# Mutational analysis of a minibinder against FlgN

The target was the FlgN protein from Eubacteriales.

Target sequence: MDEIIACLEQKVLLLTKIWNLTKQIEVRCMEPEVELDQLLELRGIYIERVNKCNSLIQKLTKNFPAEQQEHLTRIFRQDLSDDQCNSNEERKILKLTRDCAEILQKAGALDKAARETLNKQCMELKEKINQFRKEEKDYTLYRNIK

Starting minibinder sequence: MSKKEAIVSKLLLVKELPAQWAYLFYIMNLPDGGGDDEDEEEYEDYLDEIEELDDEIEEVVEEIRRER

In silico complex, binder last:
């Protein structure tokens, strides 16, 4: 159980870093000059580390008897209350699982706001392209690639 | 850089955001048969958003190709 708790504590830290990066993405996408590539690269690295934490938690959970695995799965899904936990360790796991879900939801709201802002900027660019289409220059993506 | 090339670059960035979030959402809610029908629908909504952006990118790229 201590190893699962340590993995969940690490996952909380990683999700907090993702949340902070998502906040920076949301703030910077409102500005005319946007440097998203580096922020998205860093966020992707932390997301992959969350995946590794999840994989390790699943591996550690498989080492328990089947009845305990089912109980831990209910905790990970938040399908039970604090008084349904059998130990202080299980209550800690439930708390950390709730913390992860809360951070994910907060970061998700910021990610959605960033997506909405970027979509608006794309619509404004498309409108400007339509305005220029009548006097459009001969220019292609092929020249920049080759 | 042309105006249409700028919009392709912007659309690629706009697509990367929901693509990363879909992956994070998946690993948090859906692996090993976890998650409920609402989680699966939310994941499919992200995939649909990404597909719409891919279609928009392809349309602008084809428009650029036709103008040469």
């Amino acid at each position: 159980m201590d190893e699962i708790i340590a993995c969940l504590e690490q996952k909380v830290l990683l999700l907090t870093k993702i949340w902070n990066l998502t906040k920076q993405i949301e703030v910077r996408c409102m500005e005319p000059e946007v440097e998203l590539d580096q922020l998205l690269e860093l966020r992707g690295i932390y997301i992959e580390r969350v995946n590794k934490c999840n994989s390790l938690i699943q591996k550690l959970t498989k080492n328990f008897p089947a009845e305990q695995q089912e109980h831990l799965t209910r905790i990970f899904r938040q399908d039970l209350s604090d008084d349904q936990c059998n130990s202080n360790e299980e209550r800690k796991i439930l708390k950390l699982t709730r913390d992860c879900a809360e951070i994910l939801q907060k970061a998700g709201a910021l990610d959605k706001a960033a997506r909405e802002t970027l979509n608006k900027q794309c619509m404004e660019l498309k409108e400007k392209i339509n305005q220029f289409r009548k006097e459009e220059k001969d220019y292609t993506l092929y020249r920049n690639i080759k | 850089m042309s105006k249409k090339e700028a919009i392709v670059s912007k659309l690629l960035l706009v697509k990367e955001l929901p693509a990363q979030w879909a992956y994070l959402f998946y690993i948090m809610n859906l692996p090993d048969g976890g998650g409920d029908d609402e989680d699966e629908e939310e994941y499919e909504d992200y995939l649909d958003e990404i597909e719409e952006l891919d279609d928009e990118i392809e349309e602008v790229v084809e428009e650029i190709r036709r103008e040469r």

No experimental measurements were used, and all structures and binding effects described here are computational predictions.

## 1. Leu13 to Ile, Asn29 to Ser and Glu67 to Leu

The first candidate combined Leu13 to Ile, Asn29 to Ser and Glu67 to Leu. By the model, it was less likely to bind than its parent (the best design so far, here the starting sequence), and it was discarded.

In the binder's first helix, Ile13 kept the packing against target Leu36 and added Asp37, while Ser29 lost a marginal contact with target Leu104. In the second helix, Leu67 reached target Ile129 and Arg133, where glutamate had made no stable contact. The pose also shifted, and binder Ile7 came away from target Ile129. The new contacts thus brought no net benefit, although no single mutation could be blamed.

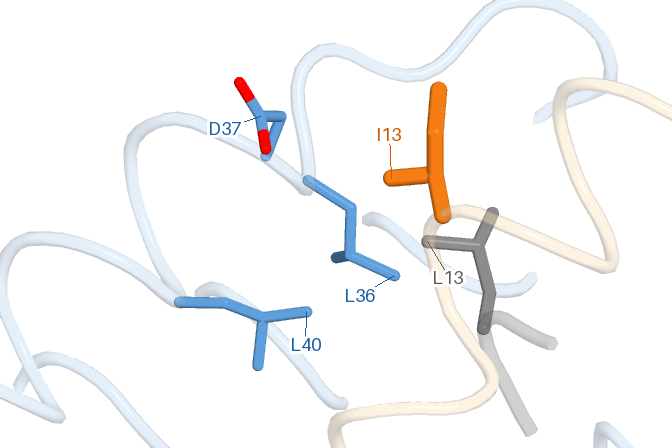
Leu13 to Ile beside target Leu36, Asp37 and Leu40, with the old side chain in gray, the new one in orange and target residues in blue. In every panel, a dashed line is a polar contact in that particular model; the text goes by what most predictions agree on, which may be fewer bonds.

## 2. Arg68 to Tyr

Changing the binder's last residue, Arg68, to Tyr lowered the modelled likelihood of binding, and the parent was retained. Neither side chain held a stable contact with FlgN. Elsewhere, binder Glu59 gained a salt bridge to target Lys126, while binder Ile7 and Val14 lost their packing against target Ile129 and Cys122, respectively. These scattered changes offered no clear explanation.

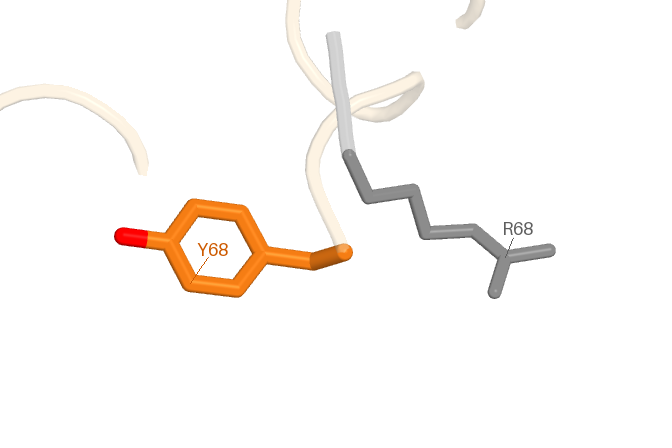
Arg68 to Tyr, with the old binder laid onto the new pose and no target residue close enough to be drawn.

## 3. Glu5 to Arg, Ile64 to Lys and Arg68 to Tyr

With Glu5 to Arg, Ile64 to Lys and Arg68 to Tyr together, the model judged binding far less likely, and the candidate was dropped. Binder positions 5 and 68 made no lasting target contact before or after, and Lys64, in the second helix, only grazed target Phe132. The salt bridge from binder Glu49 to target Arg115 disappeared. Tyr68 had already been unfavorable alone, but the further decline could not be divided among the mutations.

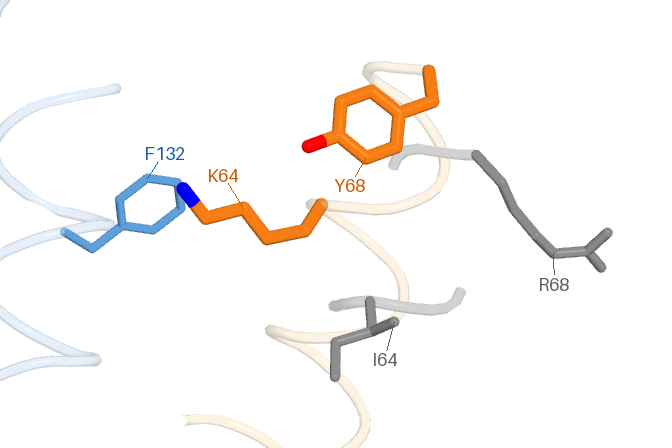
Ile64 to Lys and Arg68 to Tyr with target Phe132, the old binder laid onto the new pose.

## 4. Glu5 to Lys

Glu5 to Lys left the candidate about as likely to bind as the parent, by the model, and was not adopted. This first-helix position had no stable target contact with either charge, which probably explained its tolerance. Packing was lost between binder Val14 and target Cys122, and between binder Leu17 and target Asp111, suggesting that neither contact was decisive.

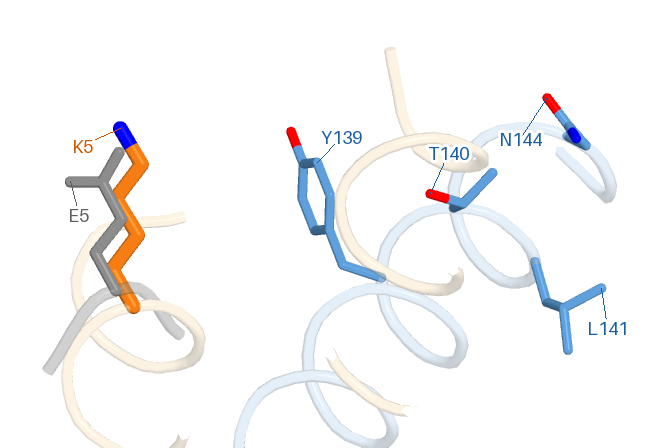
Glu5 to Lys, shown with target Tyr139, Thr140, Leu141 and Asn144.

## 5. Gln20 to Thr, Asp32 to Thr and Arg68 to Thr

Threonine replaced binder Gln20, Asp32 and Arg68. The result was far less likely to bind in the model and was rejected.

The candidate could not be placed reliably on FlgN, so its contacts were unknown. In the parent, Gln20 of the first helix hydrogen-bonded to target Arg43 and the backbone of Leu40, and packed against Leu40 and Ile47. The loop residue Asp32 merely brushed target Gln58, and Arg68 had no stable partner. Shortening Gln20 was therefore the most plausible cause, though this candidate did not isolate it.

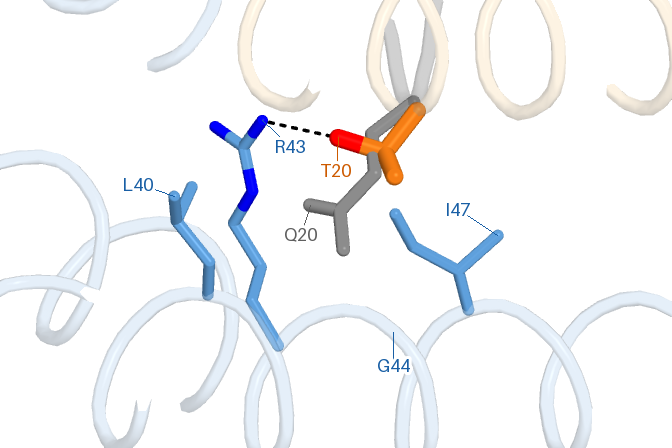
Gln20 to Thr, shown with target Leu40, Arg43, Gly44 and Ile47.

## 6. Ser2 to Thr

The model found a candidate carrying Ser2 to Thr essentially no more or less likely to bind, so the parent stood. The mutation added a methyl group just ahead of the binder's first helix, where neither residue engaged the target in a sustained way.

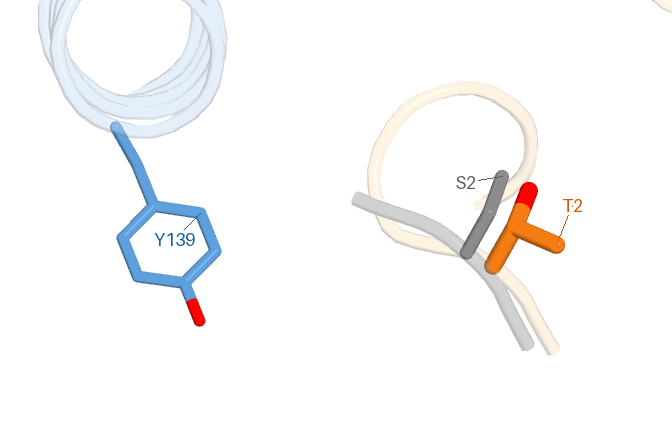
Ser2 to Thr, shown with target Tyr139.

## 7. Lys3 to Arg, Lys10 to Pro and Arg65 to Glu

Lys3 to Arg, Lys10 to Pro and Arg65 to Glu gave a candidate that the model considered less likely to bind. None was carried forward.

Binder Lys10 had hydrogen-bonded to target Gln121 and lain against Gln121, Cys122 and Leu125. Proline kept none of these contacts and, lacking a backbone amide hydrogen, may also have strained the first helix. Arg3 retained target Phe132 but lost Ile129, while position 65 remained uninvolved. Pro10 was the likeliest liability, although it was not tested alone.

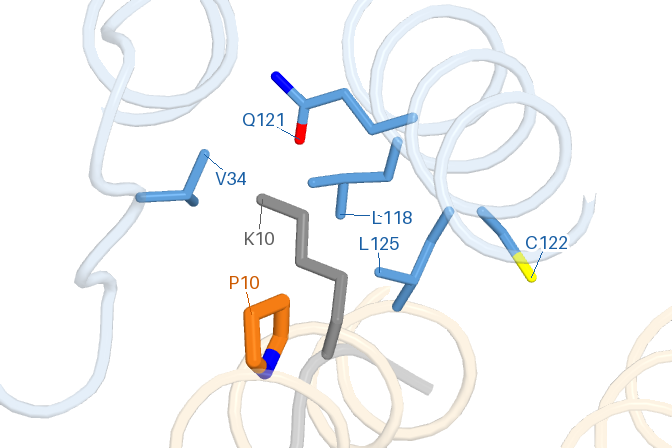
Lys10 to Pro, shown with target Val34, Leu118, Gln121, Cys122 and Leu125.

## 8. Leu17 to Ala

Binding became less likely, by the model, when Leu17 was mutated to Ala, and the leucine was kept. From the middle of the binder's first helix, it had packed against target Asp111, Ala114 and Arg115. Alanine lost all of this packing and made only a hydrogen bond from its backbone to target Arg43. Nearby, binder Gln20 lost contact with target Ile47. A methyl group was apparently too small to fill the space leucine had occupied.

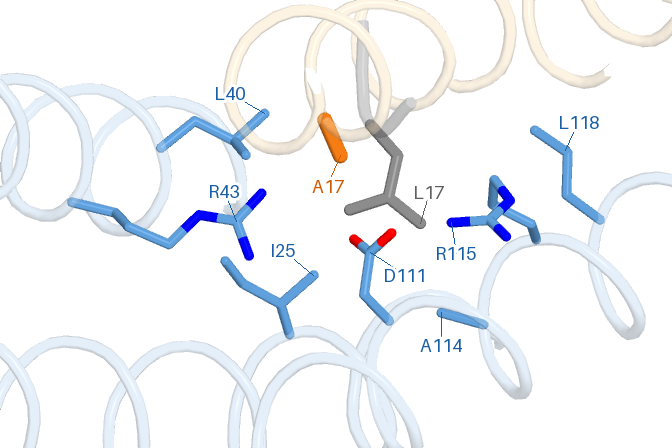
Leu17 to Ala among target Ile25, Leu40, Arg43, Asp111, Ala114, Arg115 and Leu118.

## 9. Glu5 to Tyr, Gln20 to Met and Glu63 to Leu

A candidate bearing Glu5 to Tyr, Gln20 to Met and Glu63 to Leu was predicted to be far less likely to bind and was set aside. No dependable pose emerged. Methionine approximated the length of binder Gln20 but lacked the amide that had bonded to target Leu40 and Arg43. In the second helix, leucine could not reproduce the salt bridge from Glu63 to target Arg133. Either loss might have mattered, and a contribution from Tyr5 could not be excluded.

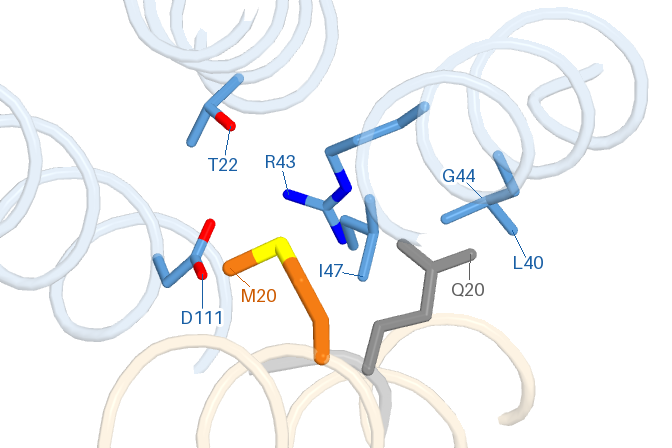
Gln20 to Met, shown with target Thr22, Leu40, Arg43, Gly44, Ile47 and Asp111.

## 10. Asp32 to His

Asp32 to His made little difference to the modelled likelihood of binding and was not retained. This binder loop residue exchanged a glancing contact with target Gln58 for a hydrogen bond from its backbone to target Arg77. Binder Lys4 and Ile7 also gained packing against target Phe132, and binder Leu11 against target Leu125. Additional contacts were evidently not sufficient to improve the prediction.

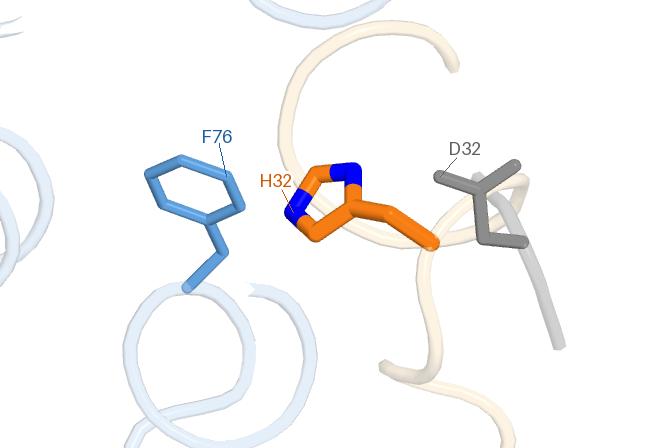
Asp32 to His with target Phe76, the old binder laid onto the new pose.

## 11. Gln20 to Leu

The single mutation Gln20 to Leu made the binder far less likely to bind, according to the model, and glutamine was kept. Once more the pose was unresolved, and this time position 20 alone was responsible. Leucine offered a hydrophobic surface but could not hydrogen-bond to target Arg43 or the Leu40 backbone. Together with the threonine and methionine candidates, this suggested that the site needed a polar group held at glutamine's reach.

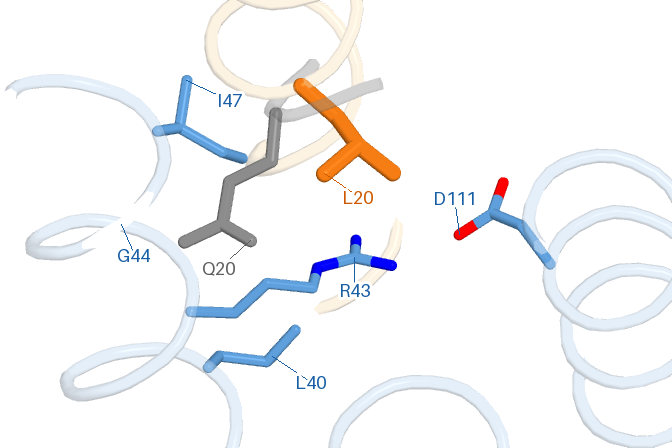
Gln20 to Leu with target Leu40, Arg43, Gly44, Ile47 and Asp111, the variant laid onto the earlier design's pose.

## 12. Tyr23 to Met

After Tyr23 to Met, the candidate was roughly as likely to bind as before in the model, and the parent remained. Binder Tyr23, in the first helix, had packed against target Ile47 and hydrogen-bonded to Glu48 and Asn51. Methionine preserved only the packing. Unlike the hydrogen bonds of Gln20, those of Tyr23 appeared dispensable.

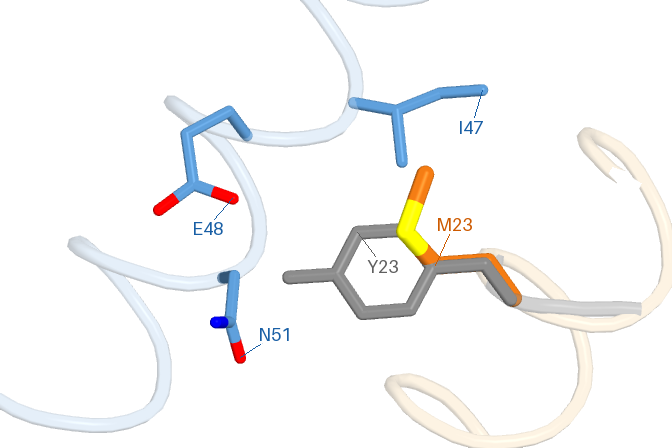
Tyr23 to Met beside target Ile47, Glu48 and Asn51.

## 13. Lys3 to Phe, Val14 to Met and Tyr23 to Arg

Lys3 to Phe, Val14 to Met and Tyr23 to Arg were introduced together in the first helix. By the model, this candidate was more likely to bind, and it became the new parent.

Phe3 packed against target Lys128 and Ile129, whereas lysine had touched Ile129 and Phe132. The longer Met14 kept target Leu118 and exchanged Cys122 for Asn119. Arg23 gave up tyrosine's contacts for a salt bridge with target Glu48. Elsewhere, binder Ala6, Leu13 and Trp21 gained packing against target Leu125, Val34 and Ile18, respectively. Better nonpolar packing and charge pairing were both plausible contributors, but the gain could be credited only to the set.

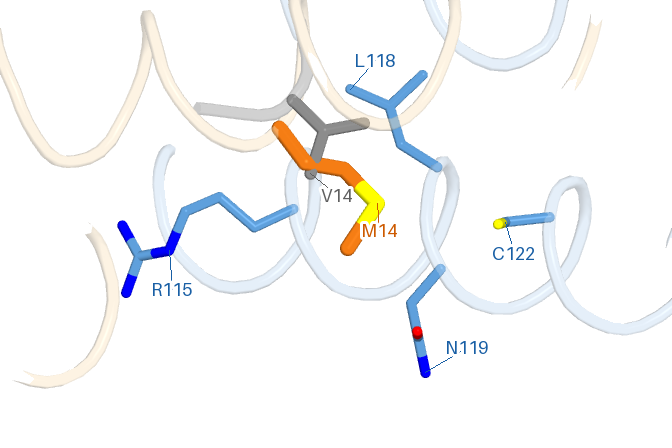
Val14 to Met, shown with target Arg115, Leu118, Asn119 and Cys122.

## 14. Leu13 to Tyr

Leu13 to Tyr, made on the new parent, raised the predicted likelihood of binding and was carried forward.

Binder Leu13 had touched only Val34 and Leu36 in a target loop. Tyrosine extended this packing to Glu35, Asp37 and Leu40, and hydrogen-bonded to Glu35, Asp37 and the backbone of Leu36. Binder Leu17 and Leu24 also gained contacts with target Ile25 and Leu15, respectively. A large ring ending in a hydroxyl probably suited this mixed hydrophobic and acidic surface in a way that neither leucine nor isoleucine could.

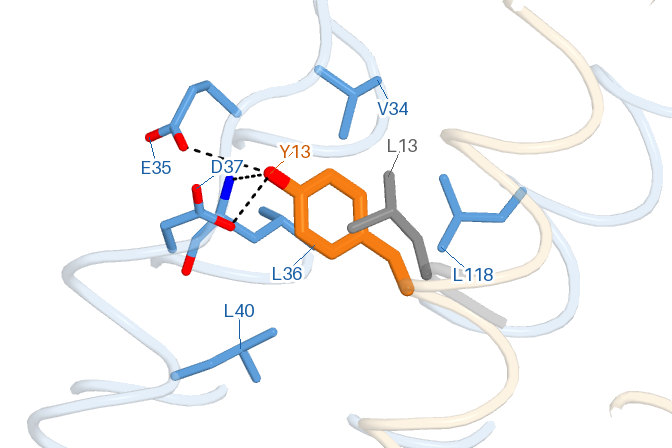
Leu13 to Tyr against target Val34, Glu35, Leu36, Asp37, Leu40 and Leu118.

## 15. Asp32 to Gln

In the model, Asp32 to Gln left the chance of binding about level with the parent's, and it was not kept. Both side chains only skimmed target Gln58. As with histidine, removing the charge from this peripheral position in the binder loop seemed to matter little.

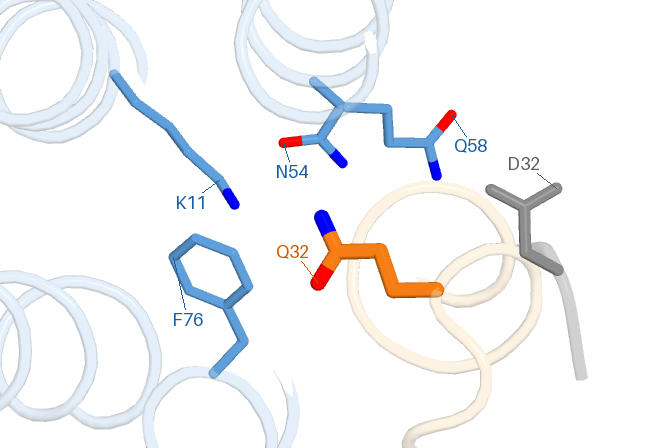
Asp32 to Gln with target Lys11, Asn54, Gln58 and Phe76, the old binder laid onto the new pose.

## 16. Lys10 to Arg, Asp32 to Gln and Gly35 to Asp

The combination of Lys10 to Arg, Asp32 to Gln and Gly35 to Asp was less likely to bind, by the model, leaving the parent in place.

Binder Arg10 kept the hydrogen bond to target Gln121 and the packing against Cys122 and Leu125, but packed against Leu118 in place of Gln121. The Gln32 backbone bonded to target Arg77, and Asp35, like the loop glycine it replaced, found no stable partner. Binder Leu17 lost target Ala114. Since Gln32 alone had been neutral, suspicion fell on Arg10, Asp35 or the combination, but the contacts did not settle the cause.

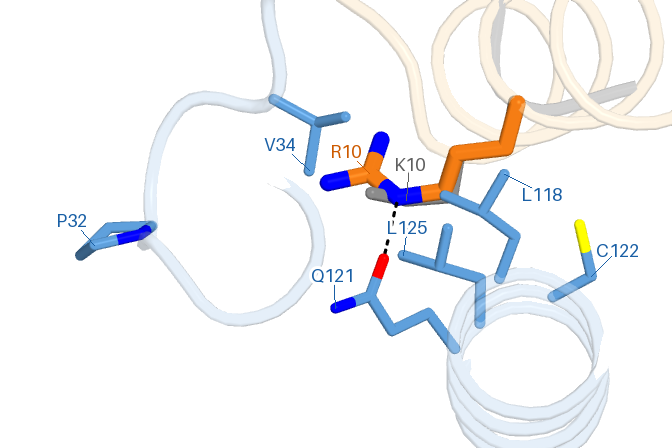
Lys10 to Arg, shown with target Pro32, Val34, Leu118, Gln121, Cys122 and Leu125.

## The best design and the preferences of FlgN

The best design was candidate 14, which carried Lys3 to Phe, Leu13 to Tyr, Val14 to Met and Tyr23 to Arg. By the model, it was far more likely to bind than the starting design, and its interface was predicted with confidence.

Final sequence: MSFKEAIVSKLLYMKELPAQWARLFYIMNLPDGGGDDEDEEEYEDYLDEIEELDDEIEEVVEEIRRER

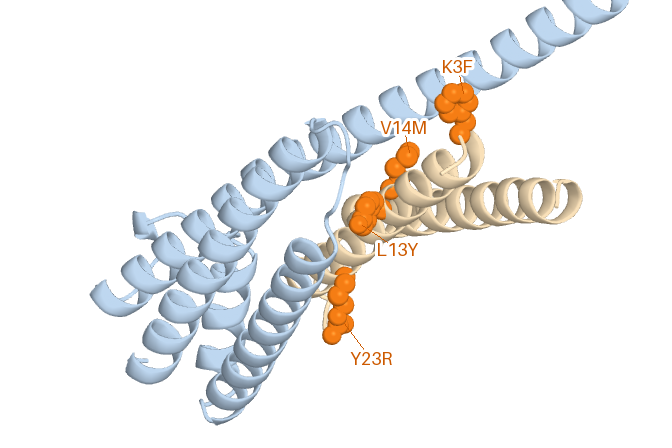
The final complex, with the target in pale blue, the binder in pale orange and side chains that differ from the start as orange spheres.

The binder's first helix carried most of the interface. The predictions favored glutamine at position 20, bonding to target Arg43 and the Leu40 backbone; tyrosine at 13, packing and hydrogen-bonding along target Val34 to Asp37; and leucine's bulk at 17, against target Ala114 and Arg115. They also favored Phe3, Met14 and Arg23 as a group, facing target Ile129, Leu118 and Glu48, respectively.

Binder Trp21, Leu24 and Met28 supplied large hydrophobic side chains around target Leu104, and second-helix Glu49 and Glu56 formed salt bridges with target Arg115 and Lys126. These residues were never varied, so their importance was inferred from contacts alone.

The predictions argued most strongly against replacing Gln20, and also against alanine at 17 and tyrosine at 68. Lysine remained the safer choice at 10, although proline and arginine were tried only alongside other mutations. Single mutations at the peripheral binder positions 2, 5 and 32 offered no predicted benefit.